# Fitting an antibody Fv to an albumin domain

The site on this albumin domain, from Pongo abelii, posed a problem of mixed chemistry. Its helices and loops placed aliphatic and aromatic side chains among acidic and basic ones, so a binder had to cover nonpolar surface without burying charges that had no partner.

Target sequence: RGVFRRDAHKSEVAHRFKDLGEEKFKALVLIAFAQYLQQCPFEDHVKLVNEVTEFAKTCVADESAENCDKSLHTLFGDKLCTVATLRETYGEMADCCAKQEPERNECFLQHKDDNPNLPRLVRPEVDVMCTAFHDNEETFLKKYLYEIARRHPYFYAPELLFFAVRYKAAFTECCQAADKAACLLPKLDELR

Starting Fv: VH: EVQLVQSGAEVKKPGASVKVSCKASGYTFTKYYMHWVRQAPGQGLEWIGGIRPYDGETKYRQKFQGRVTMTADTSTSTVYMELSSLRSEDTAVYYCARRKGEIADPFGTGALAVWGQGTLVTVSS VL: DVQVTQSPSSLSASVGDRVTITCRSSQSDLNLFGTNTFSWYLHKPGKAPQLLIYEASTRASGVPDRFSGSGSGTDFTLTISSLQPEDFATYYCMQYFLSLYTFGQGTKVEIK

The predicted pose of the binder on its target:
Amino acid sequence: RGVFRRDAHKSEVAHRFKDLGEEKFKALVLIAFAQYLQQCPFEDHVKLVNEVTEFAKTCVADESAENCDKSLHTLFGDKLCTVATLRETYGEMADCCAKQEPERNECFLQHKDDNPNLPRLVRPEVDVMCTAFHDNEETFLKKYLYEIARRHPYFYAPELLFFAVRYKAAFTECCQAADKAACLLPKLDELR
Amino acid sequence: EVQLVQSGAEVKKPGASVKVSCKASGYTFTKYYMHWVRQAPGQGLEWIGGIRPYDGETKYRQKFQGRVTMTADTSTSTVYMELSSLRSEDTAVYYCARRKGEIADPFGTGALAVWGQGTLVTVSS
Amino acid sequence: DVQVTQSPSSLSASVGDRVTITCRSSQSDLNLFGTNTFSWYLHKPGKAPQLLIYEASTRASGVPDRFSGSGSGTDFTLTISSLQPEDFATYYCMQYFLSLYTFGQGTKVEIK
Repeated sequence: RGVFRRDAHKSEVAHRFKDLGEEKFKALVLIAFAQYLQQCPFEDHVKLVNEVTEFAKTCVADESAENCDKSLHTLFGDKLCTVATLRETYGEMADCCAKQEPERNECFLQHKDDNPNLPRLVRPEVDVMCTAFHDNEETFLKKYLYEIARRHPYFYAPELLFFAVRYKAAFTECCQAADKAACLLPKLDELR
Repeated sequence: EVQLVQSGAEVKKPGASVKVSCKASGYTFTKYYMHWVRQAPGQGLEWIGGIRPYDGETKYRQKFQGRVTMTADTSTSTVYMELSSLRSEDTAVYYCARRKGEIADPFGTGALAVWGQGTLVTVSS
Repeated sequence: DVQVTQSPSSLSASVGDRVTITCRSSQSDLNLFGTNTFSWYLHKPGKAPQLLIYEASTRASGVPDRFSGSGSGTDFTLTISSLQPEDFATYYCMQYFLSLYTFGQGTKVEIK
């Protein structure tokens, strides 16, 4: 029989999931994978996010379950190292997987590319954006978040999440307005 | 052991500038934001700004925008804060403080875990 | 701009007393990050500030368990369950938002 300290969580991932809630947790994990695996397509990132989220839920249900006591850096690094195309696309980053934490995470961070040579994001016409927002709001917003995160691997991830919430609010308001462009464009320019 | 060691006390006249240094050791300098916080006599703690040492990107409290410049020298693991056009109300102890969470850690906390010893800057005629 | 209102501004207490300090943030949408945005600091004259509590309720390493933090949303509390002689100091809360850091005004805990 022991006394548990409040600053020593059995499962860091469970604590973080409970702190954030599911939707914020998924968004933050999406940003993290996009910032590391900058060349992977959006659909691959969605799959990784879902896998991490289901693991986190098992740790919430039972903090003693297998791997739930591992640090967030260990869990994230282990998941990165399971990506099937890692060697093919990220050869040098894949070499990091032979290291132990904390050196493995440091190695990954060295391979984040501040100039990833990705196509410039071109803002579509307002009516096209509002249509995409109405057709599938979640995918529209998460795709945008993914595209920003992969281009800015050193942006602070919780700040990107806040940006996404305000981005959603702008579309929610302005895509119902009589002059959508007059409403939306100033708000999008402010969010830059 | 993680340490932040600041430069020594300064006495300046109004209108001058001051540059305070903060030398980091015991961790990977480029992985963490560095912040500056001051306390004027009889006042509380006041955040001035922060810098990402990796590329020198800065963010400043609006009240200091235009008077403060923060820089980082990765070869010496040192951050500098320069405050210009000094006034008597800039008399304070200036602290550097390192963020607890790594820059690239999406789950990292923004709390200020490691603090320098402080540098007294006195602005008097 | 985010405002963080801390109360009380000062209090007098004796060794062994229970002390409660509160902070309130003006920005409700800061809850996007849950309780991760609030931290508490102890500051004594002539010494650097010391992190006590981060993520609203997590004690920093080496901080005695008489210090506890609680709260969510806009309202946050630091509790010292039984004051010790070394606890007479000024206490600050701080909220982090969009890479901006906002301290409360501070609470000076003085010996009665």

Every gain, loss and neutral result described here was estimated by computation rather than measured, as was every structure. Residues are numbered sequentially along each chain, not by an antibody scheme. Binder residues are marked heavy or light, and all others belong to albumin. Each trial was compared with the working design, the best variant up to that point.

## 1. Heavy R52->E

Heavy R52->E, in CDR-H2, was expected to hurt and was dropped. It reversed a positive charge, but neither the starting design nor the variant had a reliable modelled placement on albumin, so no contact could explain the decline.

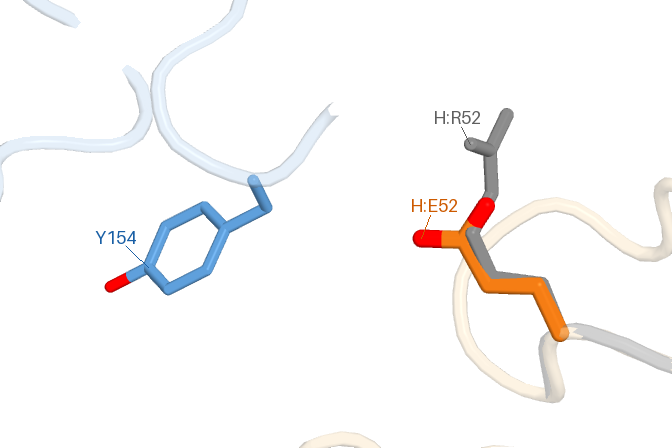
Heavy R52->E is shown near albumin Y154 with the old binder laid onto the new pose, the old side chain in gray, the new in orange and the target in blue. Throughout, dashed lines are the polar contacts of just the one model drawn; the text counts only contacts that most of the models share.

## 2. Heavy D105->G and light L32->I

Together, heavy D105->G in CDR-H3 and light L32->I in CDR-L1 were expected to hurt. One removed a carboxylate and loosened the backbone, while the other moved a side-chain branch inward. The pose remained uncertain, and neither swap was kept.

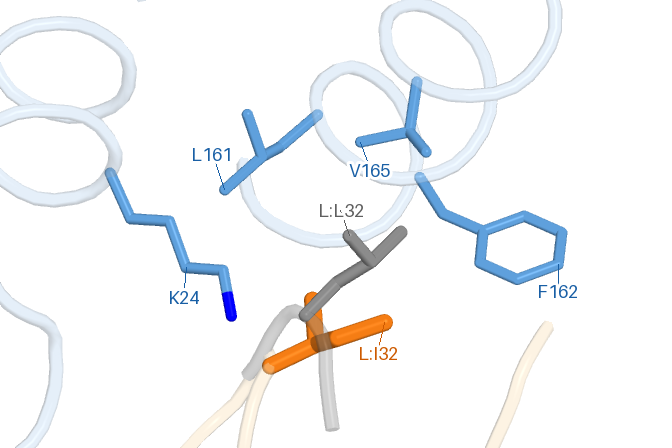
Light L32->I is shown with albumin K24, L161, F162 and V165.

## 3. Heavy A104->D

The CDR-H3 swap heavy A104->D was predicted to hurt. An acid is harder to bury than a methyl group, but without a dependable pose that explanation was only a guess. Alanine stayed.

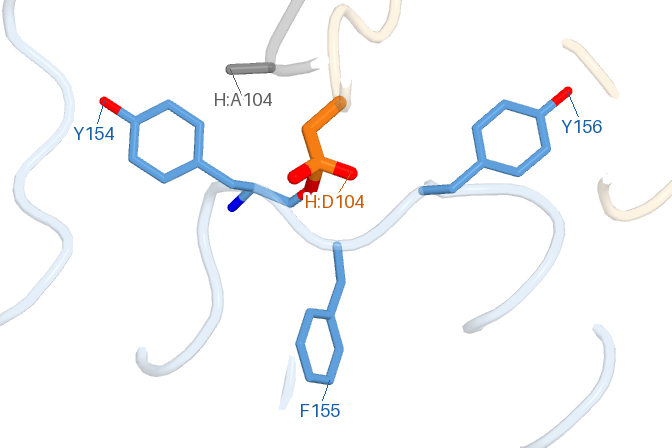
Heavy A104->D appears beside albumin Y154, F155 and Y156, with the old binder superimposed on the new pose.

## 4. Light R59->N

Light R59->N, in CDR-L2, was expected to make little difference. The arginine's placement had been unclear, and the shorter, neutral asparagine found no lasting partner on albumin. The working design kept arginine.

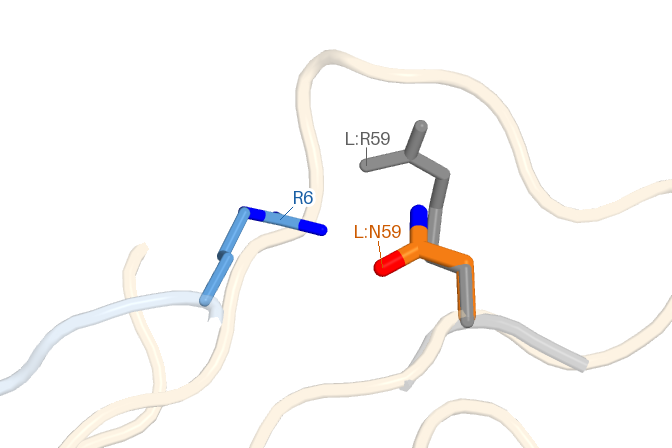
Light R59->N is drawn with albumin R6, the old binder overlaid on the new pose.

## 5. Heavy D105->R and light L32->Y

Pairing heavy D105->R with light L32->Y was expected to hurt. This reversed a CDR-H3 charge and put a bulky phenol in CDR-L1. No settled pose emerged to suggest which mattered, and both were discarded.

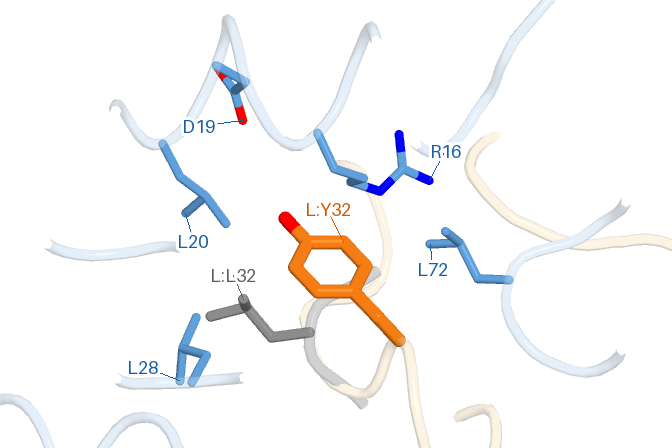
Light L32->Y is shown among albumin R16, D19, L20, L28 and L72, with the old binder laid onto the new pose.

## 6. Heavy Y54->N

With heavy Y54->N in CDR-H2, the prediction was essentially unchanged. The small amide only grazed albumin D114, and the tyrosine had no trustworthy placement for comparison. The swap was not carried forward.

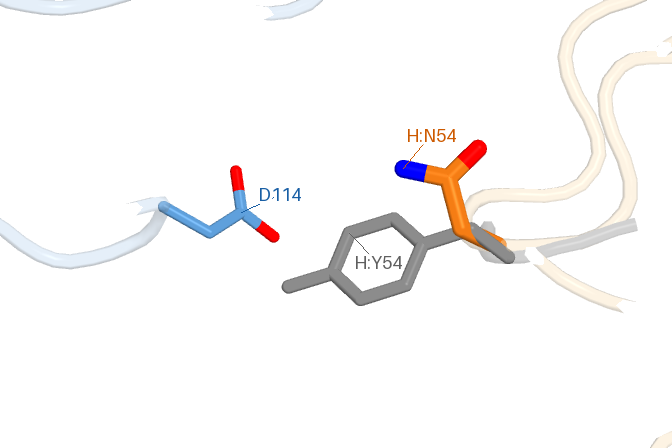
Heavy Y54->N appears with albumin D114, the old binder superimposed on the new pose.

## 7. Heavy D105->I and light T35->N

Heavy D105->I and light T35->N were jointly expected to hurt. The first made an acidic position nonpolar, and the second exchanged a CDR-L1 hydroxyl for an amide. Contacts remained unresolved, and the pair was dropped. Glycine, arginine and isoleucine at heavy 105 had all fared poorly, hinting that aspartate was useful, although each had come with another swap.

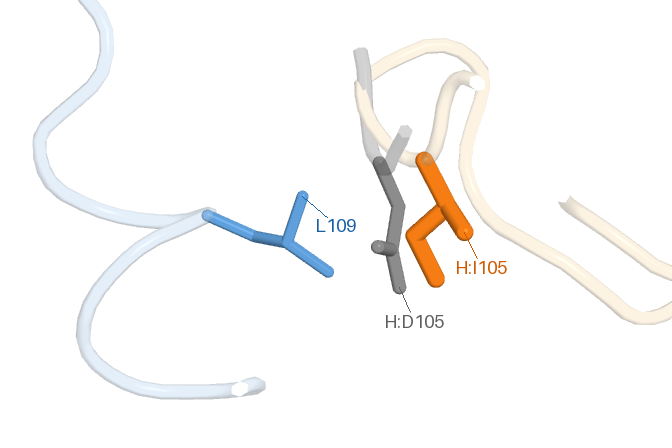
Heavy D105->I is drawn near albumin L109, with the old binder overlaid on the new pose.

## 8. Heavy A104->E

Heavy A104->E was expected to hurt, so alanine remained. There was again no reliable pose to interpret. Since both acids had been unfavorable as single swaps, this position probably tolerated negative charge or added bulk poorly.

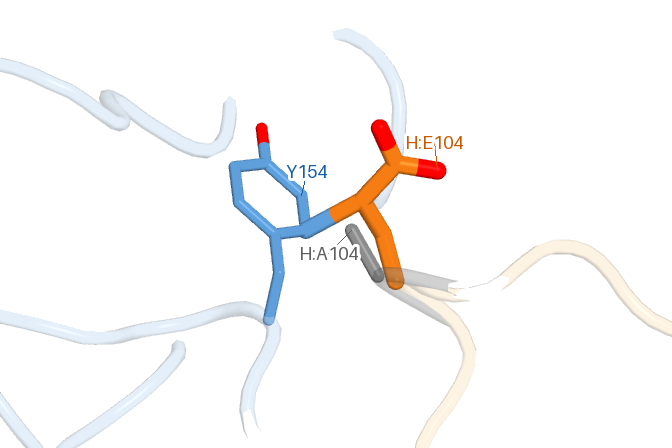
Heavy A104->E is shown beside albumin Y154, the old binder laid onto the new pose.

## 9. Heavy G108->W and light S99->W

Heavy G108->W in CDR-H3, combined with light S99->W in CDR-L3, was expected neither to help nor to hurt. Replacing small residues with large indole rings left the binding geometry uncertain, and the starting Fv remained the working design.

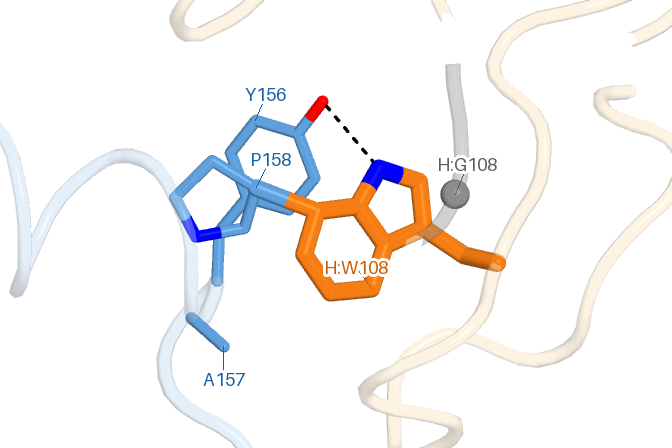
Heavy G108->W appears with albumin Y156, A157 and P158.

## 10. Heavy E102->H

Heavy E102->H, in CDR-H3, was expected to help greatly. Where the glutamate version had lacked a credible pose, the histidine now rested against albumin L109.

A largely neutral ring can lie on a leucine without the cost of stripping water from a carboxylate. Removing the acid, adding the ring, or both may therefore have let the loop settle. This variant became the working design.

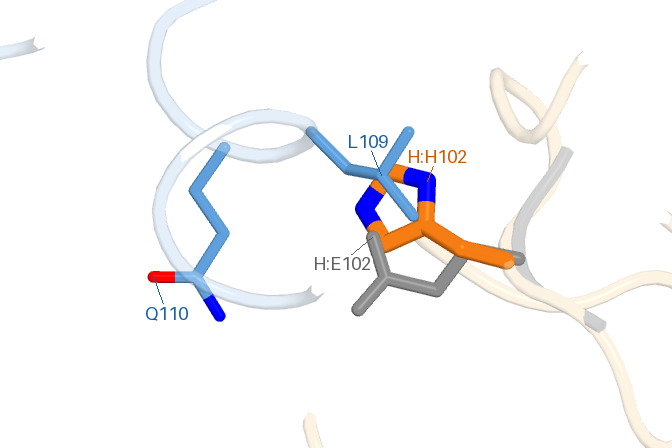
Heavy E102->H is drawn with albumin L109 and Q110, the old binder superimposed on the new pose.

## 11. Heavy F107->L and light L32->V

The combination of heavy F107->L and light L32->V was expected to hurt. In CDR-H3, the phenylalanine had lain against albumin F76, whereas leucine touched L72, H73 and F76. Light V32 kept the contact with albumin K24 and added L161, and light F97 met albumin F162.

These extra contacts did not explain the decline. Smaller side chains may have filled the space less well, but the two effects could not be separated. Neither swap was retained.

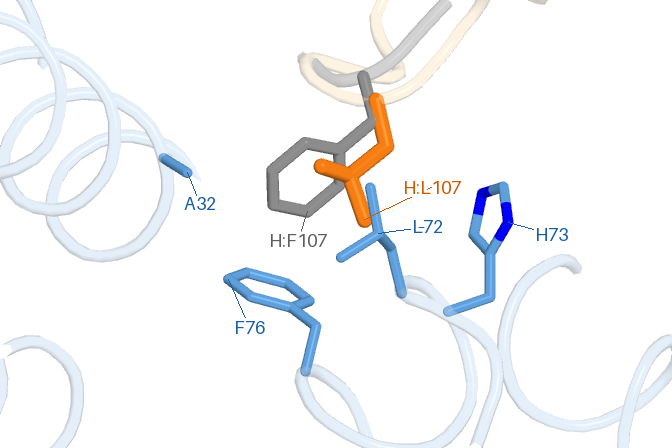
Heavy F107->L is shown with albumin A32, L72, H73 and F76.

## 12. Heavy K59->N and heavy A104->F

Heavy K59->N with heavy A104->F was predicted to hurt. The CDR-H2 lysine had formed a salt bridge with albumin E159, while asparagine made no persistent contact. Heavy F104 preserved alanine's backbone hydrogen bond to K112 and its packing against K112 and Y154, and also reached L109.

The pose moved, bringing heavy P106 to albumin Q35 and A157, and heavy F107 to A157. Meanwhile, heavy H102 left L109, and albumin Y154 lost both its hydrogen bond from heavy K31 and its contact with heavy I103. Either the missing salt bridge or the larger ring could have been responsible. Both swaps were dropped.

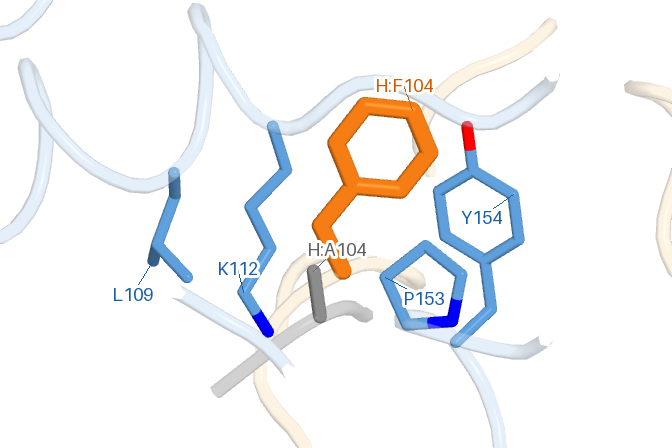
Heavy A104->F appears among albumin L109, K112, P153 and Y154.

## 13. Light N31->E and light L98->V

Light N31->E and light L98->V were together expected to help. The CDR-L1 asparagine had only brushed albumin L20, and glutamate had no stable contact. In CDR-L3, valine kept leucine's packing against albumin F162 and also touched E159. Nearby, light F33 gained contact with L20, and light F97 with F162.

The shorter valine may have let neighboring rings approach albumin, although an indirect effect of the glutamate was also possible. Both swaps entered the working design.

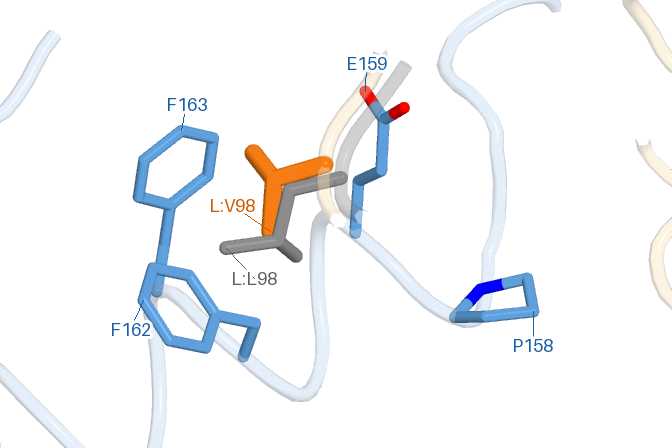
Light L98->V is drawn with albumin P158, E159, F162 and F163.

## 14. Heavy F107->W, heavy G110->D and light S99->T

As a set, heavy F107->W, heavy G110->D and light S99->T were expected to help. The phenylalanine had by now contacted albumin A32, L72, H73 and F76, and tryptophan held these while extending to L28 and V29. Heavy D110 hydrogen-bonded to albumin Y156, which glycine had merely skimmed. Light T99, like serine, scarcely reached E159.

In exchange, the heavy G108 backbone lost its hydrogen bond to Y156, and light F33 withdrew from L20 and L161. Fuller coverage of the nonpolar patch and a carboxylate partner for the tyrosine plausibly outweighed these losses, though no swap was tested alone. All three were carried forward.

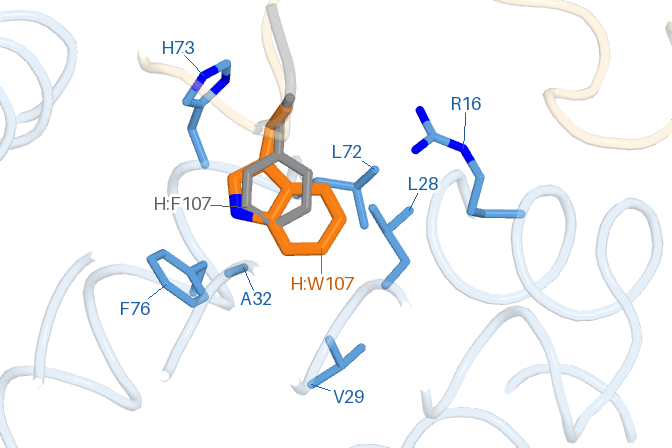
Heavy F107->W is shown with albumin R16, L28, V29, A32, L72, H73 and F76.

## 15. Heavy P106->L and light L32->V

Heavy P106->L plus light L32->V was expected to hurt badly. The CDR-H3 proline had sat against albumin A32 and Y36, but leucine met L28 instead. At light 32, packing against K24 and F162 gave way to a backbone hydrogen bond to K24.

The binder shifted, and new contacts joined heavy H102 to Y154, light L30 to D19 and light T99 to E159. However, heavy K31 and heavy R52 lost their hydrogen bonds to Y154, and heavy D105 no longer packed against H73. Proline's rigidity may have been holding the loop in register, although the light swap could have contributed. The working design stood.

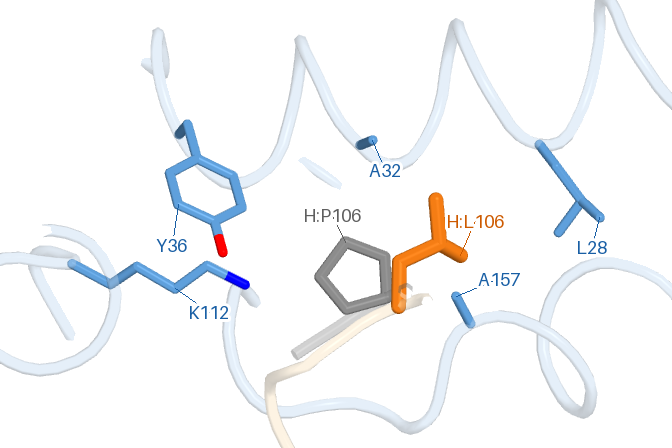
Heavy P106->L appears with albumin L28, A32, Y36, K112 and A157.

## 16. Heavy P106->I, light S61->V and light F97->Y

Combining heavy P106->I, light S61->V and light F97->Y was expected to hurt severely. Isoleucine retained albumin A32 but traded Y36 for A157. Light 61, in CDR-L2, had no steady partner either way, while light Y97 lost the phenylalanine's contact with F162.

In the altered pose, heavy R52 lost its hydrogen bond to the Y154 backbone, and heavy W107 left L28 and A32. This again suggested a structural role for proline, though the added hydroxyl at light 97 might also have been costly. None of the swaps was kept.

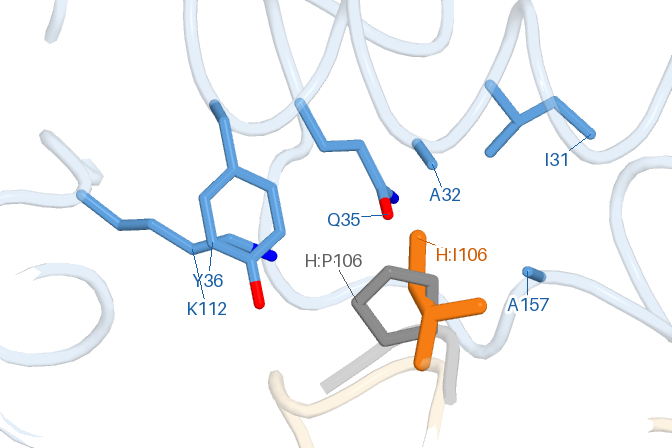
Heavy P106->I is drawn among albumin I31, A32, Q35, Y36, K112 and A157.

## The resulting design and the site's preferences

The best design came from trial 14 and carried heavy E102->H, F107->W and G110->D, with light N31->E, L98->V and S99->T. It was predicted to be far better than the start, with moderate confidence in its interface.

Final Fv: VH: EVQLVQSGAEVKKPGASVKVSCKASGYTFTKYYMHWVRQAPGQGLEWIGGIRPYDGETKYRQKFQGRVTMTADTSTSTVYMELSSLRSEDTAVYYCARRKGHIADPWGTDALAVWGQGTLVTVSS VL: DVQVTQSPSSLSASVGDRVTITCRSSQSDLELFGTNTFSWYLHKPGKAPQLLIYEASTRASGVPDRFSGSGSGTDFTLTISSLQPEDFATYYCMQYFVTLYTFGQGTKVEIK

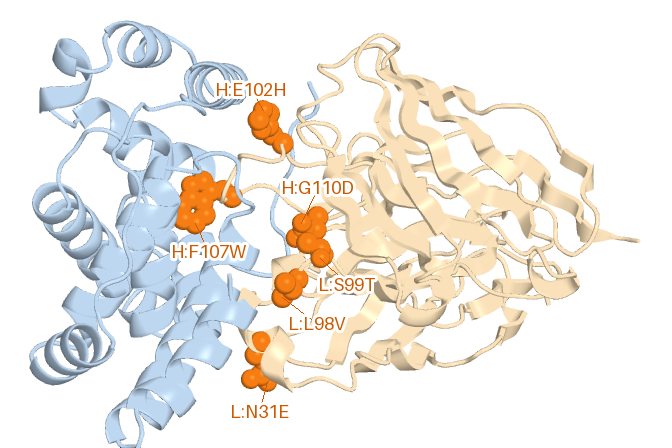
The whole final complex shows albumin in pale blue and the binder in pale orange, with side chains that differ from the start as orange spheres.

The predictions favored an interface centered on CDR-H3. The clearest single preference was histidine over glutamate at heavy 102, against albumin L109. Grouped swaps supported a rigid proline at heavy 106, against A32 and Y36, and a large aromatic at heavy 107, across L28, V29, L72 and F76. A small heavy A104 fitted beside K112 and Y154, while heavy D105 hydrogen-bonded to albumin H73 and N105.

Around this core, the favored model gave albumin's polar groups specific partners. Heavy K31 and heavy R52 hydrogen-bonded to Y154, and heavy R99, heavy D110 and light Y96 did so to Y156. Heavy K59 supplied a positive charge for E159, although heavy E57 left a like charge close by. On the light chain, nonpolar L32, F97 and V98 covered albumin F162.

The predictions argued against acids at heavy 52, 102 and 104. Less directly, because other swaps came along, they disfavored replacing heavy P106, heavy D105, heavy K59 or light L32, enlarging heavy 104, and shrinking heavy 107. They favored adding packing only where the existing pose and its hydrogen bonds to albumin Y154 survived.